The target is the HTH-type transcriptional repressor NsrR from Bacillota: MLITRETDYALRILRALAPGSCLTVGEIAEKESLPHKFTYKIMKKLEKAGIIRIIRGVNGGCQLDTDLHGVSLYDLVNAVEANARLAACMTADYQCEWRDKNGSPCNVHGQLAKVQLAIDREFRSRSLYWVLFGD

The starting antibody Fv, numbered sequentially along each chain, is: VH: EVQLVQSGAEVKKPGSSVKVSCKASGGSSNYYVDSWVRQAPGQGLEWMGVITSRIGRTNYAQKFQGRVTITADESTSTAYMELSSLRSEDTAVYYCARLVFEPGYATPKTYWGQGTLVTVSS VL: NFMLTQPHSVSESPGKTVTISCTRSSGSYFSYGIQWYQQRPGSAPTTVIYYNDKRMSGVPDRFSGSIDSSSNSASLTISGLKTEDEADYYCQSTYGPRYILVFGGGTKLTVL

Predicted starting complex, target first:
Amino acid sequence: MLITRETDYALRILRALAPGSCLTVGEIAEKESLPHKFTYKIMKKLEKAGIIRIIRGVNGGCQLDTDLHGVSLYDLVNAVEANARLAACMTADYQCEWRDKNGSPCNVHGQLAKVQLAIDREFRSRSLYWVLFGD
Amino acid sequence: EVQLVQSGAEVKKPGSSVKVSCKASGGSSNYYVDSWVRQAPGQGLEWMGVITSRIGRTNYAQKFQGRVTITADESTSTAYMELSSLRSEDTAVYYCARLVFEPGYATPKTYWGQGTLVTVSS
Amino acid sequence: NFMLTQPHSVSESPGKTVTISCTRSSGSYFSYGIQWYQQRPGSAPTTVIYYNDKRMSGVPDRFSGSIDSSSNSASLTISGLKTEDEADYYCQSTYGPRYILVFGGGTKLTVL
């Protein structure tokens, strides 16, 4: 699946942080109705990607570390999703038993590859700000 | 259209520091990053670092970490790059480049300053 | 991190078409697209193409960009070559939301 609960929760975290606030895990989880443990897991992925920073200590929290107008939807999906492909046959290492057995190109694979390309182009061009708030 | 005007050429001694300014005019976008790029004589473009507008976050190329400081003054629309502990191999033209984001898109347009020659001579 | 590889030089006659390649060493797609910069001798770079195929304002339509994600390559194509097109051309890509810029080594275009 292209977008899972990981991306949905990541978008909610960034929505909470968009005003520029520094919020704790608990504040984000309450504001956006998210599981506390899962919220922290996703925050760690966003920090690794450079989208947020986590400030340690008793007065710490989570804050945006980049401008959402300049971060692509693709960068978010890539940061939090293990596999952002339309189907298993879209991965580079996939071996198709049907194609091996039939000795011919798979038209389904060919058309889905075109769809995947169109999705990737859109994900790479659109800003996170636009996803959250529109223009 | 954004125009970037940089400070004038400088001649420096080894071990000193230089601070190059880049003043922006025109354009209406508040969403941009200011990048610094240098070019040694006869060489290609070499990225040095960046500052993100509004939040002030900097990222530096590993080669310059510890010697470069990039800052910005949004009230005067001016970015600065300071390079310390200068050596002869730091002789180059230093460019500012502004990556400007249009609404809805994370696809920046890049605008270039005219360049600032910094000569480090012993 | 990745590298962008360009041919060192290309040459072609006035009125003809030239294509300059830019190949990414790893990865499957260019984040924030590919930019193309023109640098005439003694001058600052200027942007001719941003985000793969979009022309900057004032750039003639004989300049075009394209990308081939399956081969991790991008191309700048200049048709109807003029002597004024003689310059160095750089491709540039961005690594991640930290805005780490990666430049190709540059291609010297000679118009014979």

All structures and outcomes here are predicted rather than measured, and real binding may differ.

What happens when VH R57Y, VH Y105D and VL Y32N are made together? Predicted binding is greatly reduced. VH 57 sheds a like-charge approach to target R53 but loses its salt bridge to target D65. The aspartate at VH 105 lacks the tyrosine's packing and hydrogen bond with target R126, and VL 32 gives up hydrogen bonds to target G70 and D75. The trial cannot apportion these losses, and the starting design remains the parent, the best design so far.

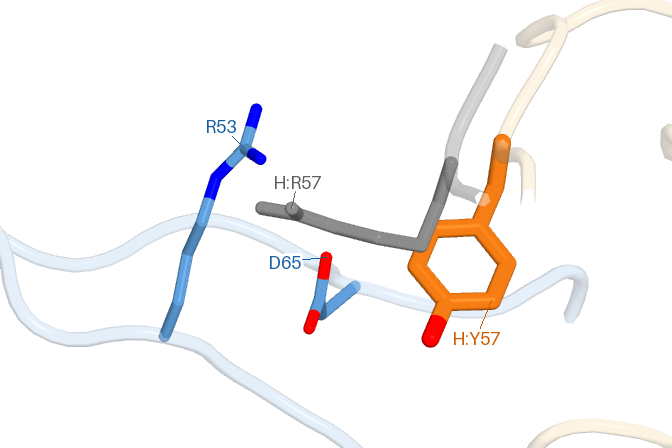
VH R57Y is shown with the old side chain gray, the new one orange, and target R53 and D65 blue. These views use one predicted model apiece and draw its polar contacts as dashes; the discussion ignores those that don't recur across predictions.

How does VH A106R fare? It is expected to hurt severely. The parent's alanine nestles against target G70, V71, S72 and S127, while its backbone hydrogen-bonds to that of target S125. The variant cannot be placed reliably on the target, probably because arginine is too long for this snug site.

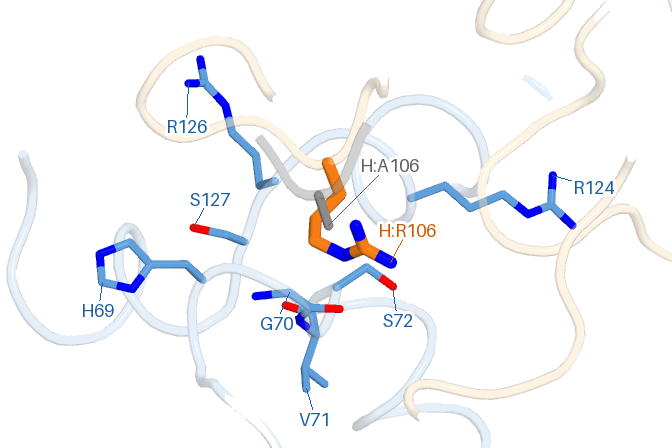
VH A106R is shown among target G70, V71, S72 and S127.

What follows from combining VH Y105S, VH T107G and VL T94N? The set is computed to be highly unfavorable, and no dependable complex emerges. In the parent, VH Y105 lies against target S125 and R126, VH T107 also meets S125, and VL T94 has no lasting contact. Trimming both VH side chains plausibly removes support, though no replacement is isolated here.

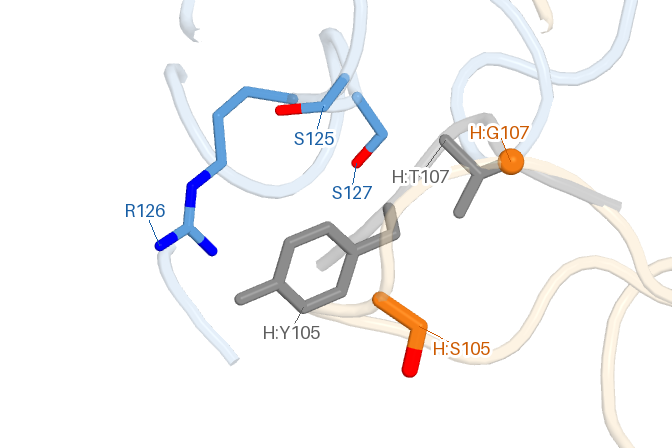
VH Y105S and T107G are laid onto the parent's pose beside target S125, R126 and S127.

Does VH R54H make a difference? Predicted binding is essentially unchanged, so the parent stays. Arginine forms a salt bridge with target D67, which the shorter, mostly neutral histidine only grazes. That charge pair appears dispensable in this setting.

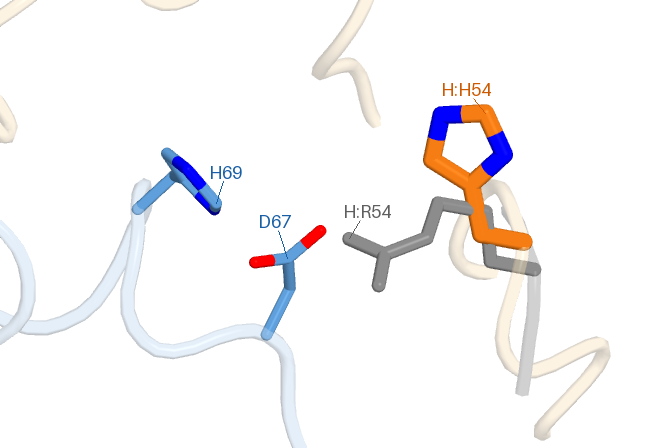
VH R54H appears with target D67 and H69.

What does VH S53R do? It is expected to help, and it enters the parent. Serine only brushes target D67, and arginine makes no steady contact at all. Elsewhere, VL Y99 gains a hydrogen bond to the backbone of target D67, so the benefit may be indirect.

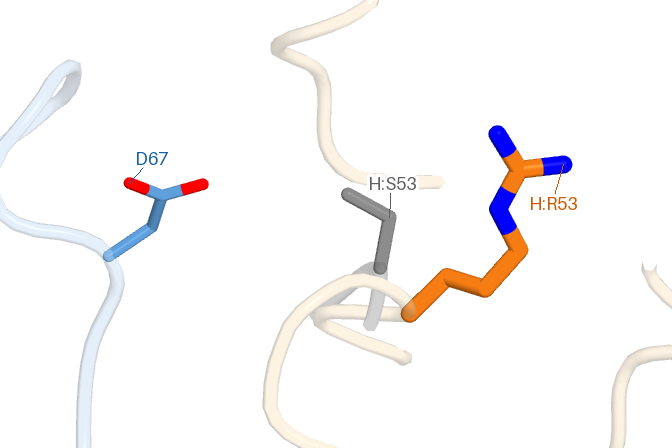
VH S53R is drawn with target D67.

How does VH Y105S behave alone? It reduces predicted binding sharply. Serine cannot reproduce the ring's packing against target S125 and R126 or the hydrogen bond to R126. Neighboring VH A106 and T107 also lose packing, which suggests that the tyrosine helps seat this stretch of CDR-H3.

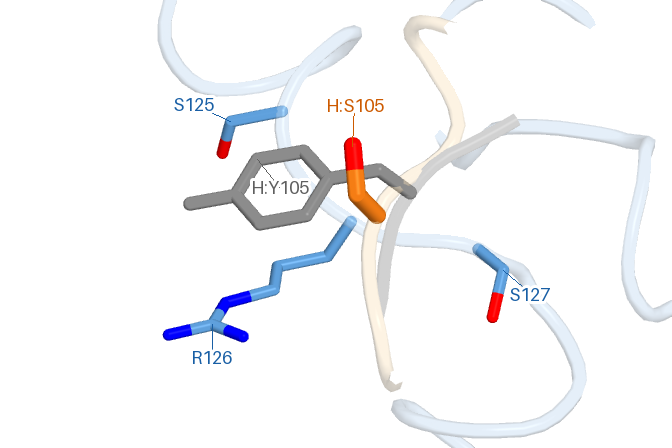
VH Y105S is shown beside target S125, R126 and S127.

What is the effect of VL G33T in CDR-L1? Predicted binding is improved, and the replacement is carried forward. Glycine has no steady contact, while threonine lightly touches target R124. VL Y51 gains packing on target R121 and VL R98 a hydrogen bond to the backbone of target K48, although some packing is lost elsewhere. Threonine restricts the backbone more than glycine and may steady the loop.

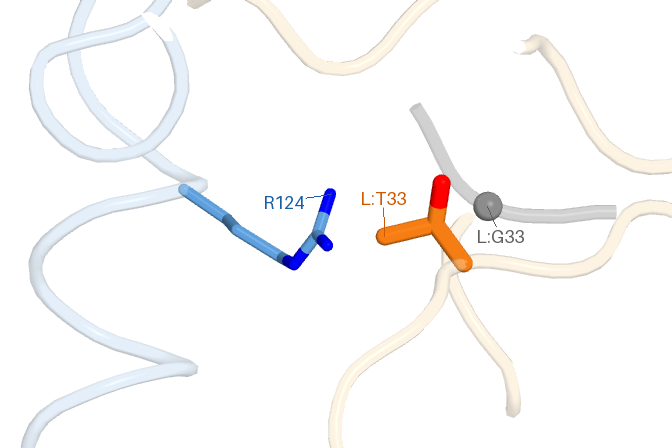
VL G33T appears with target R124.

And what of the same exchange in CDR-H3, VH G104T? This one is computed to be unfavorable. Threonine keeps the backbone pairing with target S127 and adds packing on target W130, but adjacent VH Y105 loses its hydrogen bond to target R126. Glycine's flexibility may help position that tyrosine.

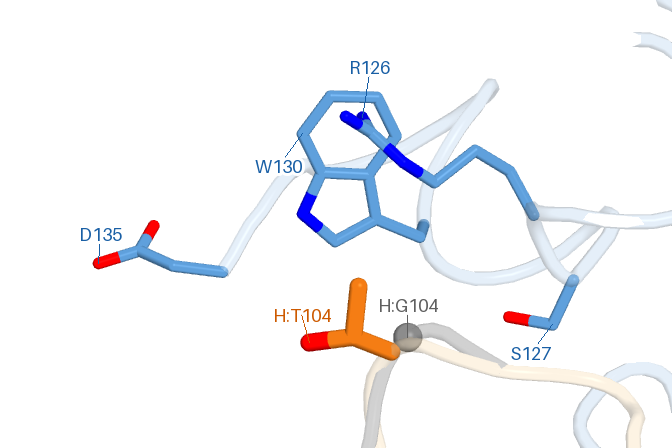
VH G104T is drawn with target R126, S127 and W130.

How do VH R57P, VL F30K and VL Y51R perform together? They are expected to hurt badly, and the variant has no trustworthy placement. Proline cannot keep the VH R57 salt bridge to target D65. VL F30 only skims the target, but VL Y51 rests on target R121 and hydrogen-bonds to its backbone, where another arginine could be repelled. Any of the three may contribute.

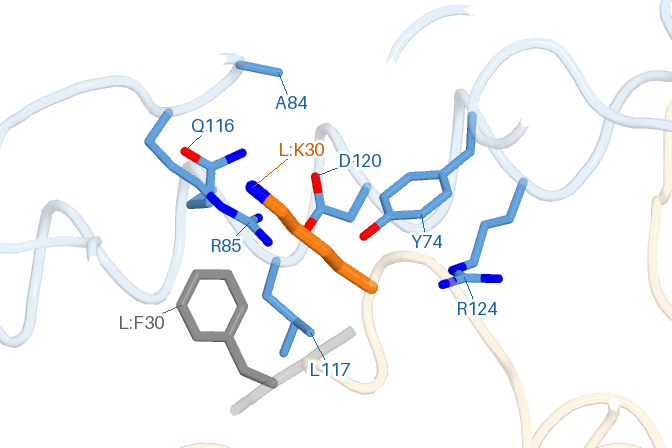
VL F30K is laid onto the parent's pose near target R85, D120 and R124.

What does VH R57Y do by itself? Predicted binding is reduced. Tyrosine still lies against target D65 but cannot form the salt bridge, and VL R98 loses its hydrogen bond to target K48. Positive charge at VH 57 seems to supply something that packing alone does not.

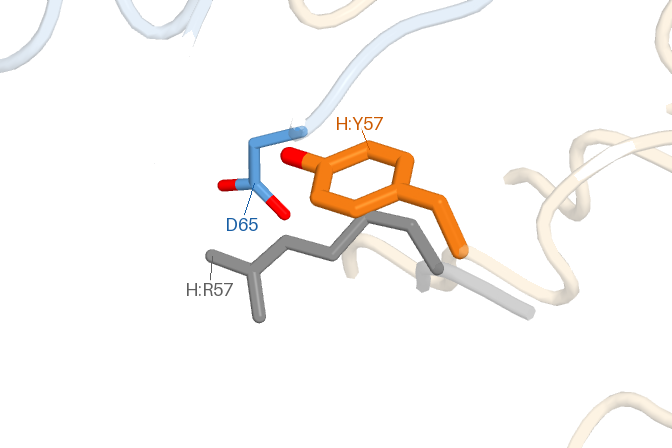
VH R57Y is shown beside target D65.

What comes of VH A106S with VL F30T and VL P97Q? The combination is computed to be strongly unfavorable. Serine keeps the alanine's contacts and adds a hydrogen bond to the backbone of target R124, while VL 30 stays marginal. Glutamine gains a hydrogen bond to target D75 but loses proline's packing on target A49, T66 and V71. VL R98 and Y99 also lose bonds to the target backbone, so CDR-L3 may be unsettled, though this trial cannot single out a cause.

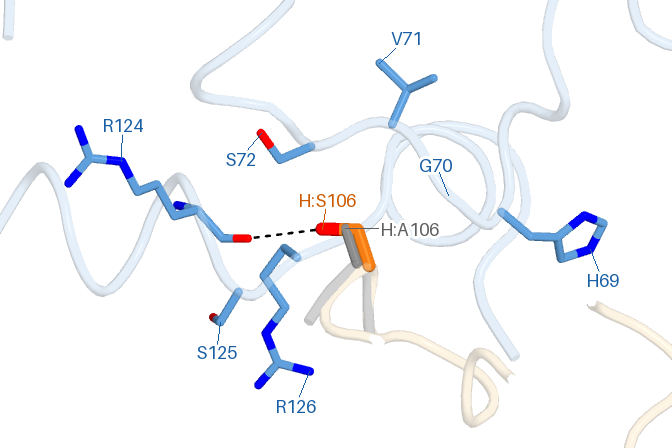
VH A106S appears among target G70, V71, S72, R124 and S125.

Does adding a hydroxyl through VH F101Y matter? The replacement is computed to be neutral and is not kept. Either ring rests on target G70, and the hydroxyl finds no partner on the target.

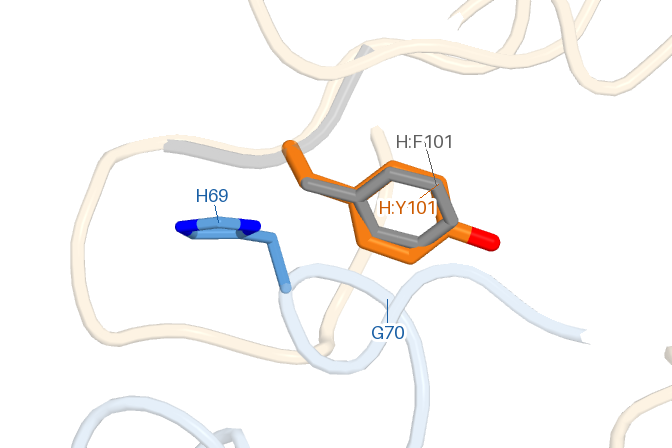
VH F101Y is drawn with target H69 and G70.

What results from VH N30H and VL Y32L together with the reversion VH R53S? Predicted binding is improved, and all three pass into the parent. Neither VH position holds a steady contact before or after. VL Y32 by now only brushes target R124, as does leucine. Elsewhere, VH Y31 gains packing on target D67 and G70, and VL Y29 a hydrogen bond to target R85, while other contacts lapse. These shifts do not reveal which replacement is responsible.

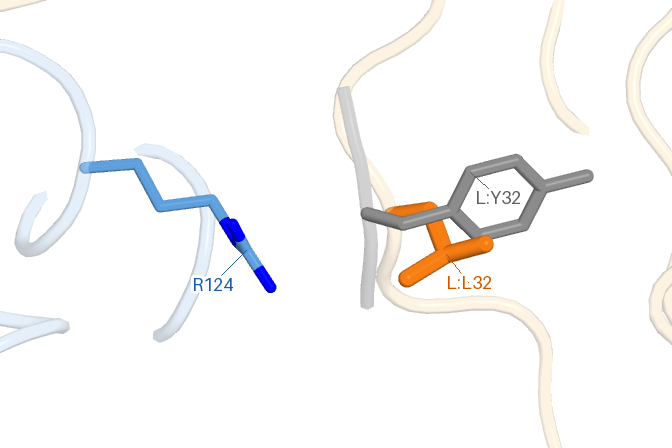
VL Y32L is shown with target R124.

How does VH F101Y fare in this parent? Predicted binding is again about the same, and phenylalanine stays. Both rings meet target G70, and a new hydrogen bond from VL Y99 to target T66 brings no evident advantage.

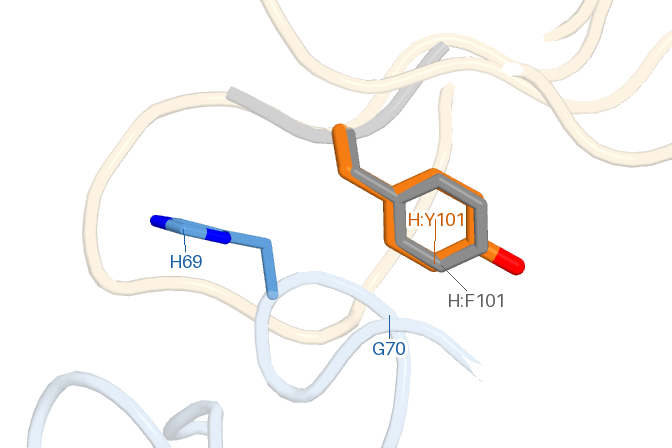
VH F101Y appears beside target H69 and G70.

What if VH Y105S, VL Y29I and VL Y51D are combined? They are expected to hurt. VH 105 loses its hold on target R126. VL Y29 hydrogen-bonds to target R85 and D120 and packs against R85, M90 and Q116, whereas isoleucine keeps no stable contact. The aspartate at VL 51 likewise lets go of target R121 and S125. Each tyrosine probably offers reach that the smaller residue lacks, but only VH Y105S has been tested alone.

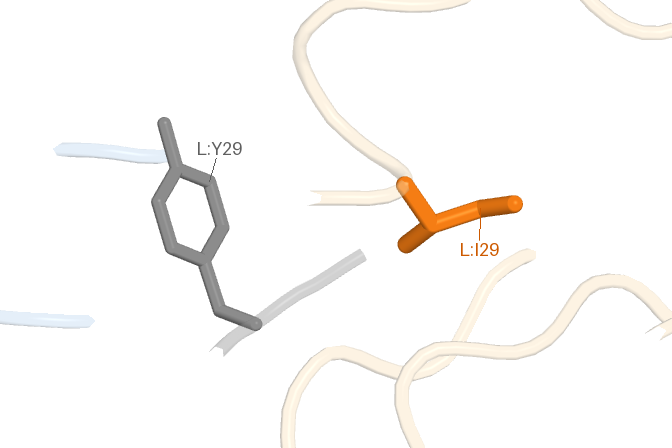
VL Y29I is shown with the parent laid onto the new pose and no target residue close enough to draw.

How does CDR-L3 respond to VL G96P? Predicted binding is little changed, and the parent is retained. Proline packs against target D75, which glycine hardly reaches. Its neighbor VL P97 trades target I51 and D75 for G50 and T66, so the gains and losses may cancel.

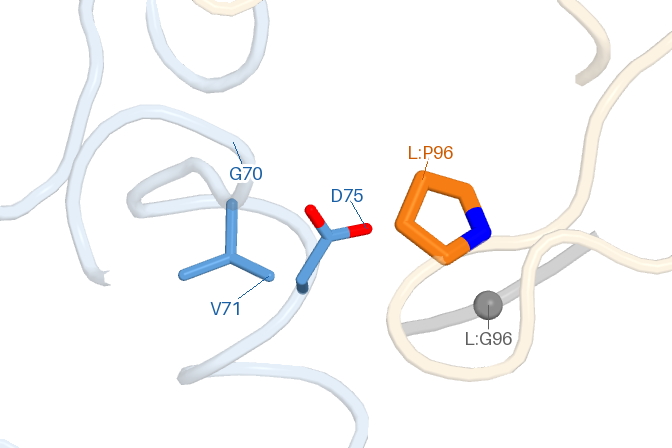
VL G96P is drawn with target G70, V71 and D75.

What is the outcome of VL S31M, L32S and R98H? Together they are computed to be unfavorable. VL 31 loses its backbone hydrogen bond to target R124, which VL 32 still only grazes. Histidine exchanges the arginine's bond to the backbone of target K48 for one to target G50 and adds packing on target D65. VL Y29 also loses its bond to target R85, so a disturbed CDR-L1 is one possible explanation.

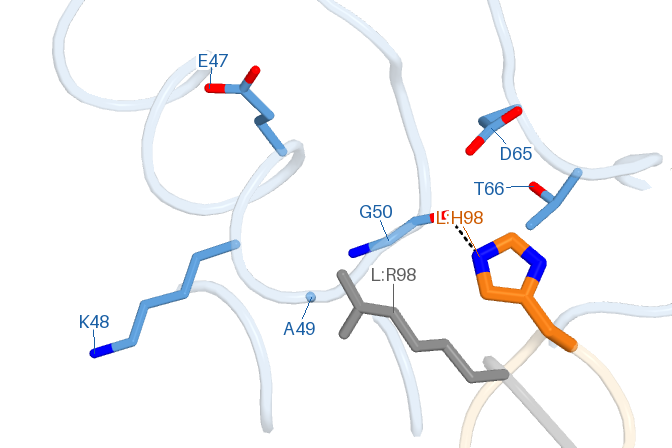
VL R98H appears with target K48, G50 and D65.

The best design overall differs from the start by VH N30H, VL Y32L and VL G33T, and its predicted binding is greatly improved, with a confidently modelled interface: VH: EVQLVQSGAEVKKPGSSVKVSCKASGGSSHYYVDSWVRQAPGQGLEWMGVITSRIGRTNYAQKFQGRVTITADESTSTAYMELSSLRSEDTAVYYCARLVFEPGYATPKTYWGQGTLVTVSS VL: NFMLTQPHSVSESPGKTVTISCTRSSGSYFSLTIQWYQQRPGSAPTTVIYYNDKRMSGVPDRFSGSIDSSSNSASLTISGLKTEDEADYYCQSTYGPRYILVFGGGTKLTVL

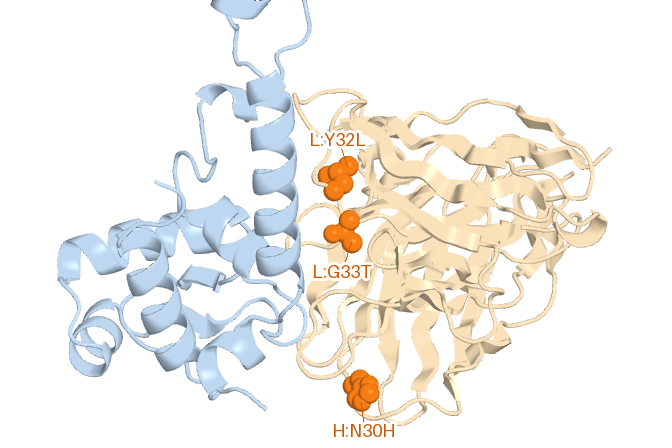
The whole complex shows the target pale blue, the binder pale orange, and side chains that differ from the start as orange spheres.

Against NsrR, the predictions favor a CDR-H3 that pairs its backbone with target S125 and S127, using glycine at VH 104, tyrosine at VH 105 against target R126, and a small residue at VH 106. They also favor arginine at VH 57 opposite target D65, while VH 54 accepts histidine and VH 101 either phenylalanine or tyrosine.

In VL, threonine is preferred to glycine at 33. The modelled interface also rests on VL Y29 reaching target R85 and D120, VL Y51 lying on target R121, VL P97 against target I51, and VL R98 and Y99 bonding to the target backbone, although none of these positions is tested alone. The clearest things to avoid are a bulky charged residue at VH 106, a short side chain at VH 105 and loss of the positive charge at VH 57.